An exposed strand edge, a hydrophobic patch and a rim of charges each ask something different of a binder: backbone hydrogen bonds, nonpolar side chains and polar partners. This site on a GTP pyrophosphokinase from Bacillales presented all three to a 92-residue minibinder.

Target sequence: VRIVTSFIDDVYKLKEHIEQREDIRMIRVKDYIQDPKMSGYKSLHLIVETQVILSNEIIWVPAEIQIRTSAMDFWASTEHKLNYKYQGETIPEDAQQQLIELAKASSLMDKEMSRLRTKLLAN

Starting binder: GRRVRVADVELPNGDTVTVDVDDDGVTATIRTPDVDNPSALDDIAYALQAAAAILLILTDEPDAREIRDADGNVLVSVDADGTVTVDDARLQ

Here is the predicted structure of the unmutated complex.
Amino acid sequence: VRIVTSFIDDVYKLKEHIEQREDIRMIRVKDYIQDPKMSGYKSLHLIVETQVILSNEIIWVPAEIQIRTSAMDFWASTEHKLNYKYQGETIPEDAQQQLIELAKASSLMDKEMSRLRTKLLAN
Amino acid sequence: GRRVRVADVELPNGDTVTVDVDDDGVTATIRTPDVDNPSALDDIAYALQAAAAILLILTDEPDAREIRDADGNVLVSVDADGTVTVDDARLQ
């Protein structure tokens, strides 16, 4: 499951709320927002089990929840499209570096949008 | 691989849920305009349960076309063409 939010702190608010649900078991947290992948990828991954009710039993099914901002989602989906359509299988190193710089720009957008929300709505 | 959208639902609270199936599995995407809305978490749980149920039907029980709750309500159904329906009770 992929969840897209407008603001970076909403990502962590949702994580806390999901941890409180009885029909979802939290197994592992992978925080790629705090520790981004080398590619520049940022997202919060929750490895969970969810309850599924079958006709004669209740089972727990492994799943992954990915929580990210619109800016992170744009970067991730665009990077995926570029890699998928590239005939050489691995994009050139200079393009990889350009994607890393774009990930920094995405993070700045999230930071400034969060700062603006705090300024406008906390007052 | 080709991605097929098997569900696209707009809920009364403004959340949208899409379910896509591809060679890598089943992906549910939720776009929530208001994370403070109490129903947003219920929408997340529904999408997670729907995606898991569809994966079970497609991999383990290809003849099973319905998943129900404990009260007997249909949560997920898949017709012979592979069209997925998520329970609309959450639209009210």

All structures and binding changes were predicted by computation, and none was confirmed by measurement.

Initially, the binder's third strand paired with the backbone of target Arg2 and Val4. Its first helix set Leu48 against target Val1, Ile24, Thr50 and Ile65, and Ala52 against target Val61. Each variant made substitutions in the best binder so far, called the reference, and was compared with it.

## Variant 1: position 61

After Glu61 to Arg, predicted binding improved. The loop glutamate had lacked a stable partner, whereas arginine lay against target Leu54 and formed a salt bridge with target Glu57. A positive charge probably suited this acidic neighbour better. This variant became the reference.

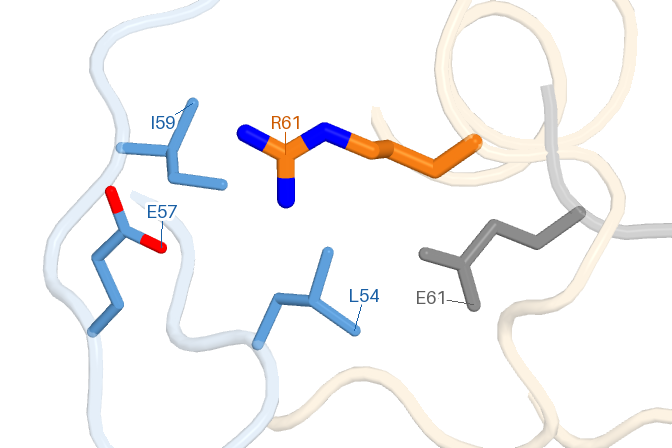
Glu61 to Arg, with the old side chain gray, the new one orange, and target Leu54, Glu57 and Ile59 blue. The close-ups each come from a single predicted structure, whose polar contacts are dashed; the description keeps to bonds found in a majority of the models.

## Variant 2: positions 29, 35 and 69

With Thr29 to Arg, Val35 to Asn and Asp69 to Pro, modelled binding was severely impaired, and the binder could not be placed reliably. Arginine may have repelled target Arg2, where Thr29 had rested, or polar asparagine may have spoiled valine's packing against target Asp10, Lys13 and Leu14. No single substitution could be blamed.

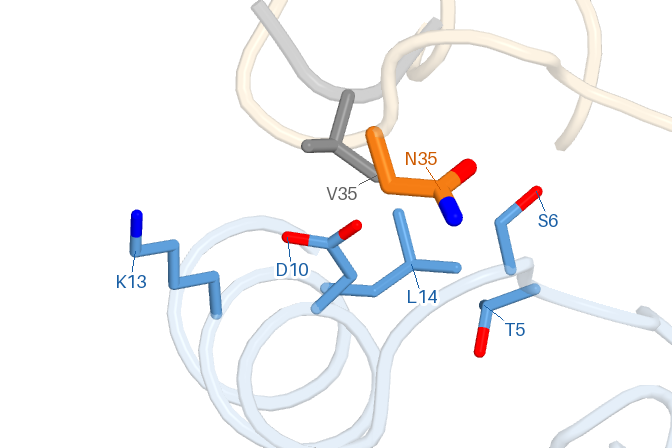
Val35 to Asn, near target Asp10, Lys13 and Leu14.

## Variant 3: position 36

The binder was changed by Asp36 to Gly. The predicted result was weaker binding. This loop residue lost its salt bridge with target Lys13, and glycine offered no contact in its place.

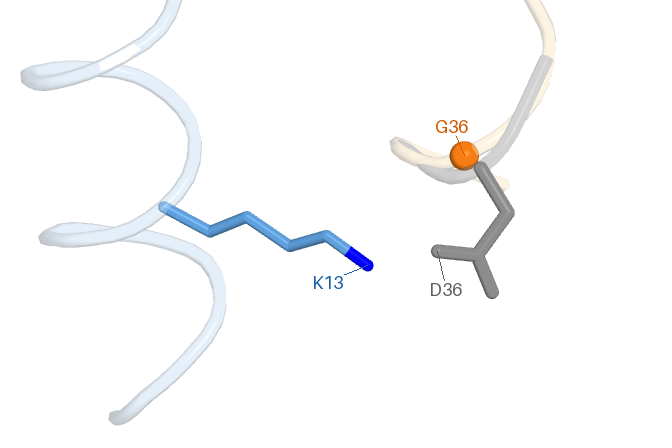
Asp36 to Gly, beside target Lys13.

## Variant 4: position 36

The Asp36 to Trp variant's estimated affinity was close to that of the reference. Tryptophan replaced the salt bridge with packing against the same target Lys13. Taken with the glycine result, this suggested that a side-chain contact mattered more here than charge. Aspartate was retained.

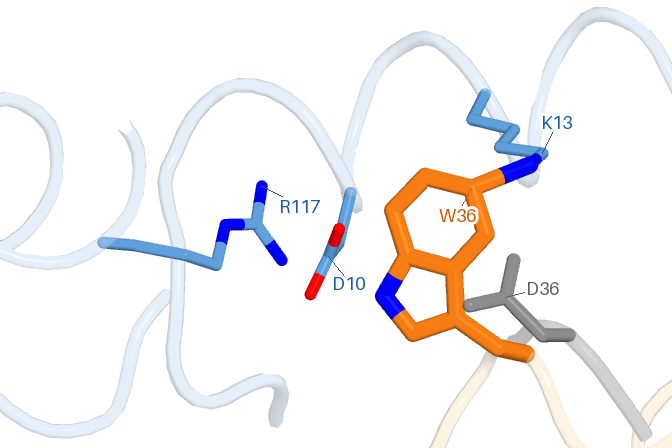
Asp36 to Trp, with target Asp10, Lys13 and Arg117.

## Variant 5: positions 30, 49 and 75

After Ile30 to Leu, Gln49 to Val and Leu75 to Gln, computed binding deteriorated sharply, and no dependable complex emerged. Ile30 had paired with target Arg2 and Val4, and leucine favors strands less. Valine could not make glutamine's hydrogen bond to target Asp23. Either might have contributed, as might the added polarity at 75.

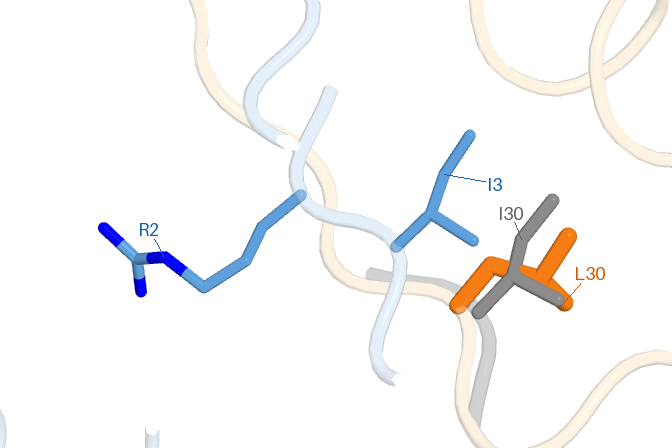
Ile30 to Leu, beside target Arg2 and Ile3.

## Variant 6: positions 19, 41 and 64

With Val19 to Ile, Leu41 to Ile and Ala64 to Ile, predicted binding improved. Helix residue 41 kept its contact with target His17 and added target Arg21. In a loop, Ile64 settled against target Leu54, which alanine had only grazed, while residue 19 stayed off the interface. Fuller packing plausibly helped, and all three were carried forward.

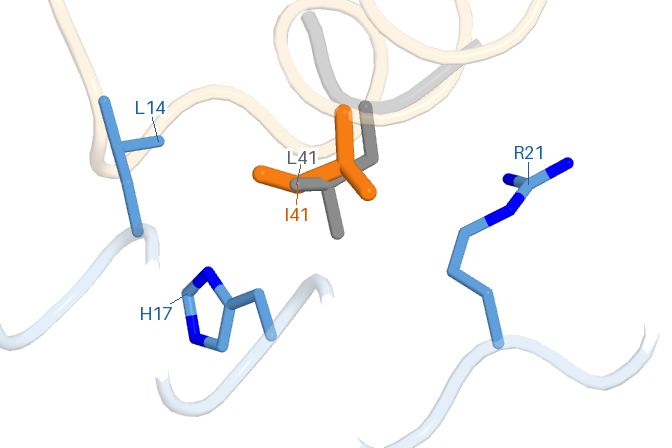
Leu41 to Ile, near target Leu14, His17 and Arg21.

## Variant 7: position 28

Changing Ala28 to Gly weakened modelled binding. The backbone hydrogen bond to target Arg2 survived, but the methyl group that had touched target Val1 was gone. Glycine's flexibility may also have loosened the strand.

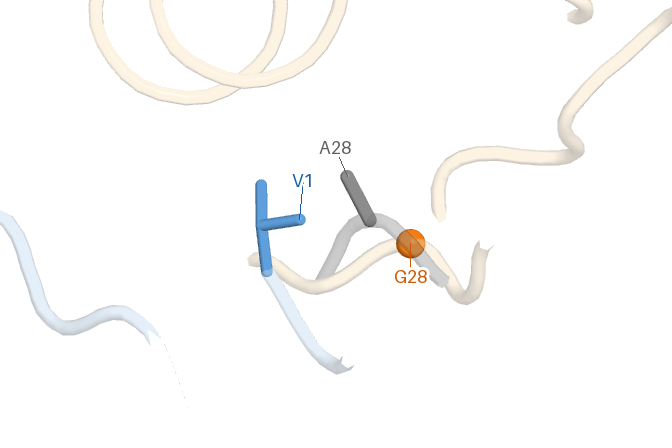
Ala28 to Gly, beside target Val1.

## Variant 8: positions 61, 68 and 69

For Arg61 to Lys, Arg68 to Glu and Asp69 to Ala, estimated affinity was lower than that of the reference. Lysine leaned on target Leu54, which arginine only brushed in this reference, and residues 68 and 69 still skimmed target Ile53. These contacts did not explain the decline.

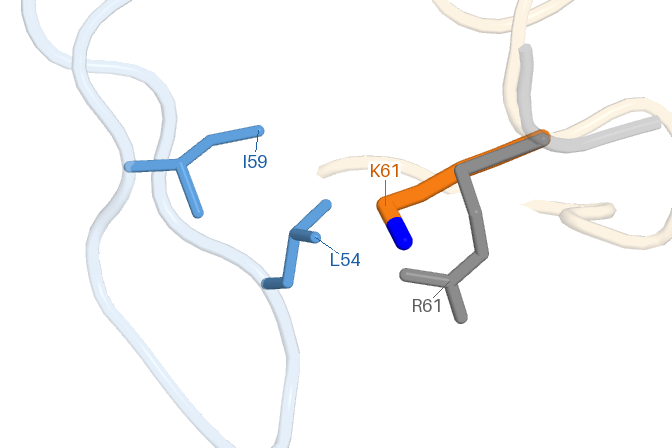
Arg61 to Lys, near target Leu54 and Ile59.

## Variant 9: position 52

After Ala52 to Leu, predicted binding deteriorated greatly. Leucine reached target Ala63 as well as Val61, but binder Thr32 lost its backbone hydrogen bond to target Val4. Extra bulk under the helix may have shifted the binder, so more contact did not mean a better fit.

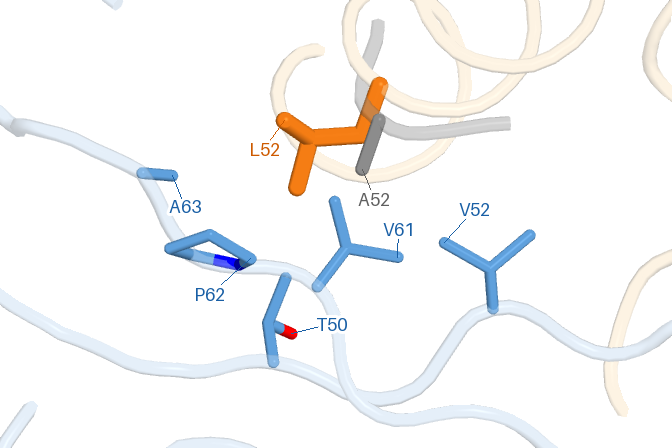
Ala52 to Leu, among target Thr50, Val52, Val61 and Ala63.

## Variant 10: positions 43 and 53

With Asp43 to Thr and Ala53 to Gly, computed binding was greatly improved. Neither helix position changed its own contacts: 43 had no lasting ones, and 53 just grazed target Val52. Elsewhere, binder Val35 gained a backbone hydrogen bond to target His17, Ala45 met target Arg21, and Arg61 regained its bridge to target Glu57, although some hydrophobic contacts disappeared. The helix may have settled differently, but the cause remained uncertain. Both substitutions entered the reference.

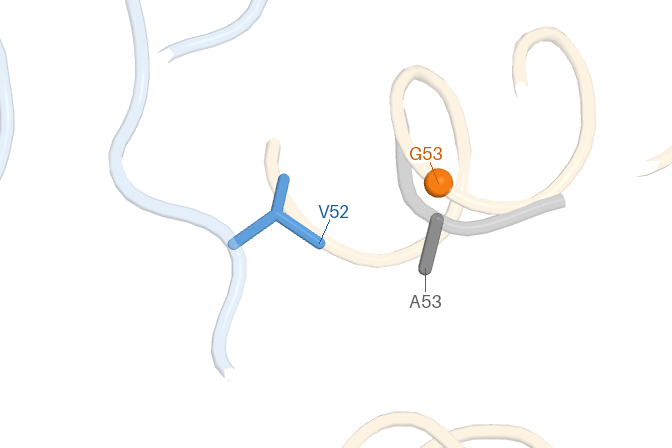
Ala53 to Gly, beside target Val52.

## Variant 11: positions 27 and 49

The binder received Thr27 to Glu and Gln49 to Arg. No net effect on binding was predicted. Strand residue 27, previously unengaged, formed a salt bridge with target Arg2. Arg49 turned a hydrogen bond with target Asp23 into a salt bridge, bonded to the backbone of target Gln51 and lay along target Val52 and Ile53. The cost of stripping water from these charges may have cancelled the gains, and neither was kept.

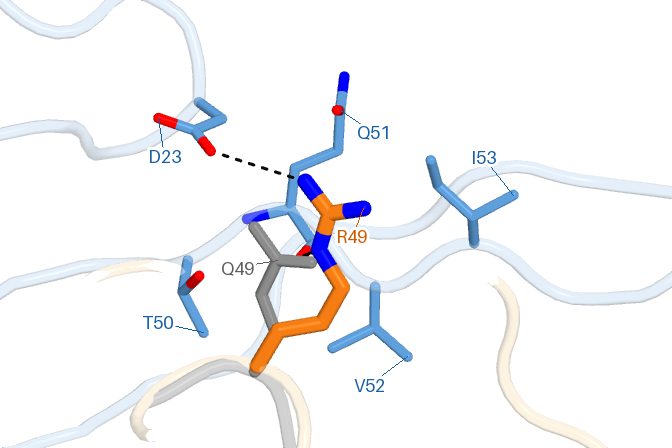
Gln49 to Arg, with target Asp23, Gln51, Val52 and Ile53.

## Variant 12: positions 27, 49 and 55

For Thr27 to Glu, Gln49 to Arg and Leu55 to Gly, estimated affinity stayed near that of the reference, which was retained. The bridges to target Arg2 and Asp23 formed again. Helix residue 55 did not engage the target in either form, perhaps explaining why glycine was tolerated.

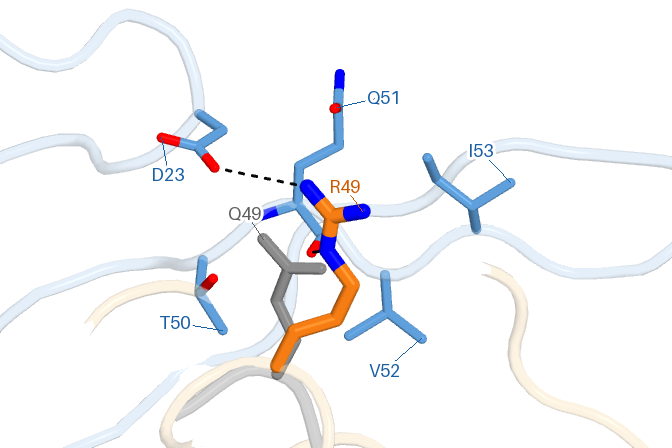
Gln49 to Arg in this variant, near target Asp23 and Gln51.

## Variant 13: position 28

After Ala28 to Phe, modelled binding deteriorated sharply. The backbone bond to target Arg2 persisted, but the ring found no steady contact. Since glycine had also done worse than alanine, this strand position seemed to need a side chain but to have little room for one.

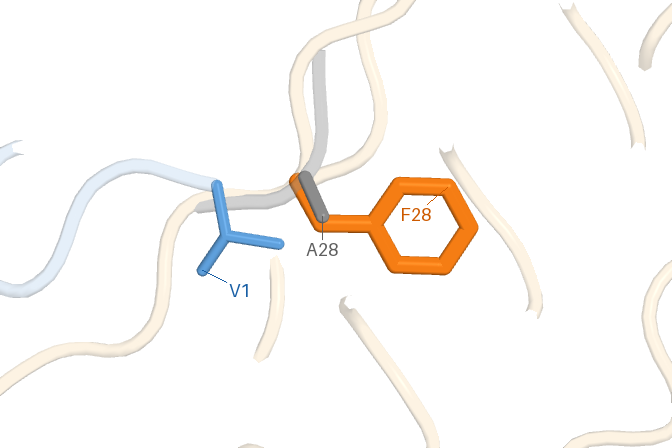
Ala28 to Phe, beside target Val1.

## Variant 14: position 48

With Leu48 to Pro, predicted binding was impaired. Leucine had spanned target Val1, Ile24, Thr50 and Ile65, whereas proline reached only Val1. It probably left this largely hydrophobic patch underfilled and, lacking a backbone NH, may have distorted the helix.

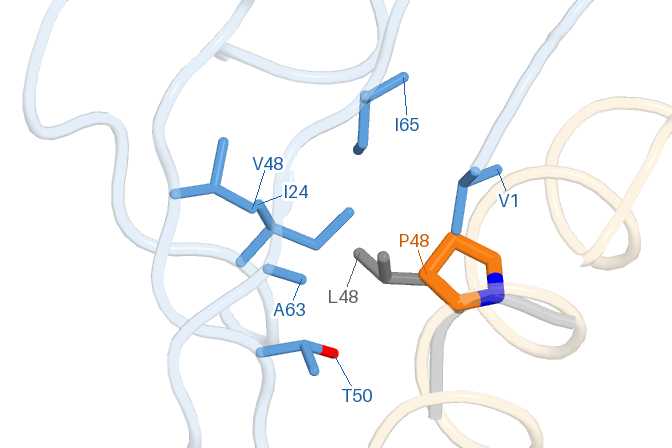
Leu48 to Pro, facing target Val1, Ile24, Thr50 and Ile65.

## Variant 15: positions 41, 49 and 52

The substitutions were Ile41 to Met, Gln49 to Lys and Ala52 to Met. Computed binding weakened. Met41 added target Ile18, Lys49 formed a salt bridge with target Asp23, and Met52 extended beyond target Val61 to Thr50 and Ala63. Crowding at 52 would fit the leucine result, though it was not isolated here.

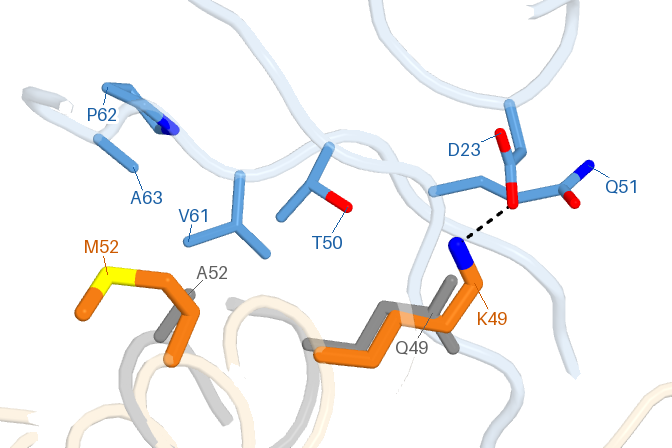
Gln49 to Lys and Ala52 to Met, near target Asp23, Thr50, Val61 and Ala63.

## Variant 16: position 27

The Thr27 to Glu variant's estimated affinity was close to that of the reference. Glutamate bridged to target Arg2 where threonine had no partner, but ion pairs competing with water often yield little. Threonine stayed.

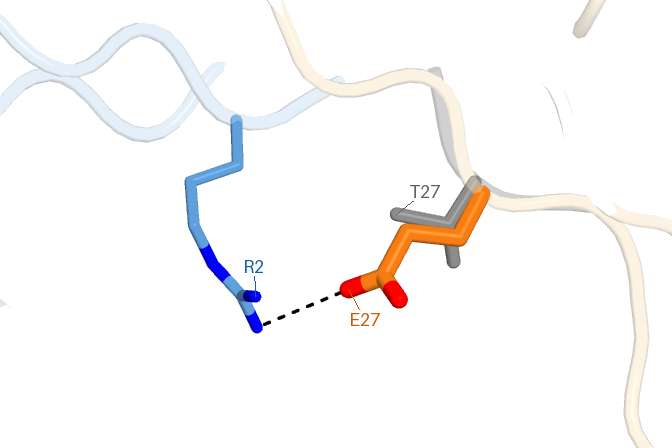
Thr27 to Glu, beside target Arg2.

## Variant 17: positions 27 and 55

After Thr27 to Glu and Leu55 to Gly, predicted binding remained comparable. Glu27 again paired with target Arg2, and residue 55 remained outside the interface, so its side chain appeared dispensable. The reference was unchanged.

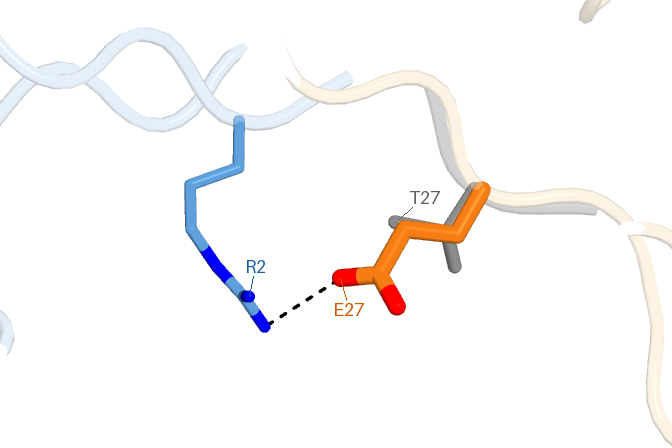
Thr27 to Glu in this variant, with target Arg2.

## Variant 18: positions 25, 27 and 49

With Gly25 to Ser, Thr27 to Glu and Gln49 to Arg, modelled binding was preserved. Residue 25 remained unengaged, and Glu27 only brushed target Arg2. Arg49 again reached beyond target Asp23 to Gln51, Val52 and Ile53 without evident benefit. None was adopted.

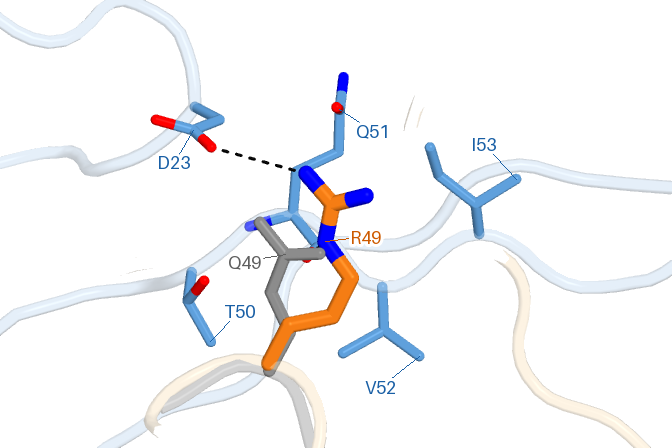
Gln49 to Arg, alongside target Asp23, Gln51, Val52 and Ile53.

## Variant 19: positions 41, 42 and 49

The binder was changed by Ile41 to Pro, Asp42 to Phe and Gln49 to Leu. A large loss of binding was predicted. Pro41 kept target His17 but released target Arg21, and Phe42 gave up the salt bridge to that same arginine. Leu49 traded the hydrogen bond with target Asp23 for contact with target Val52. Neglecting these charged residues probably hurt, though each substitution's share was unknown.

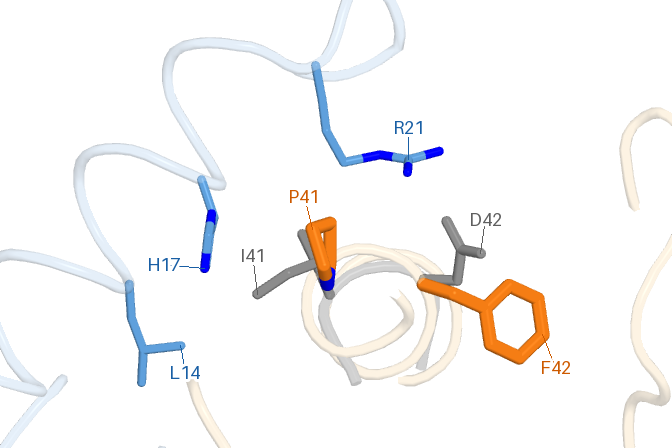
Ile41 to Pro and Asp42 to Phe, near target Leu14, His17 and Arg21.

## What the predictions favored

The best design was variant 10, predicted to bind far better than the start. It carried Val19 to Ile, Leu41 to Ile, Asp43 to Thr, Ala53 to Gly, Glu61 to Arg and Ala64 to Ile.

Final binder: GRRVRVADVELPNGDTVTIDVDDDGVTATIRTPDVDNPSAIDTIAYALQAAAGILLILTDRPDIREIRDADGNVLVSVDADGTVTVDDARLQ

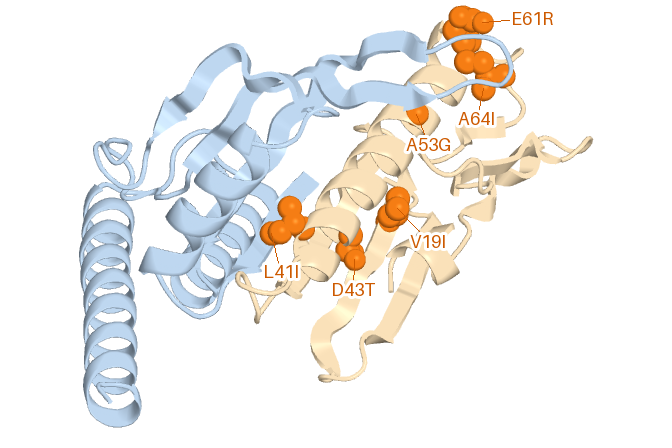
The final complex, with the target pale blue, the binder pale orange and the substituted side chains as orange spheres.

The predictions favored a binder whose strand paired with target Arg2 and Val4 through Ala28, Ile30 and Thr32, and whose helix covered the hydrophobic patch with a large aliphatic Leu48 and a small Ala52. Around these, binder Val35 rested on the target helix, Asp42 paired with target Arg21, and polar Gln49 met target Asp23. Arginine at binder position 61, facing target Glu57, was the only gain traced to one substitution. Isoleucines at 41 and 64, like Thr43 and Gly53, were favored only as members of groups.

Additional salt bridges from binder positions 27 and 49 brought no predicted advantage. The changes to avoid were bulk at 28 or 52, glycine at 28 or 36, proline at 48 and, less certainly, removal of the binder's contacts with target Arg21 and Asp23.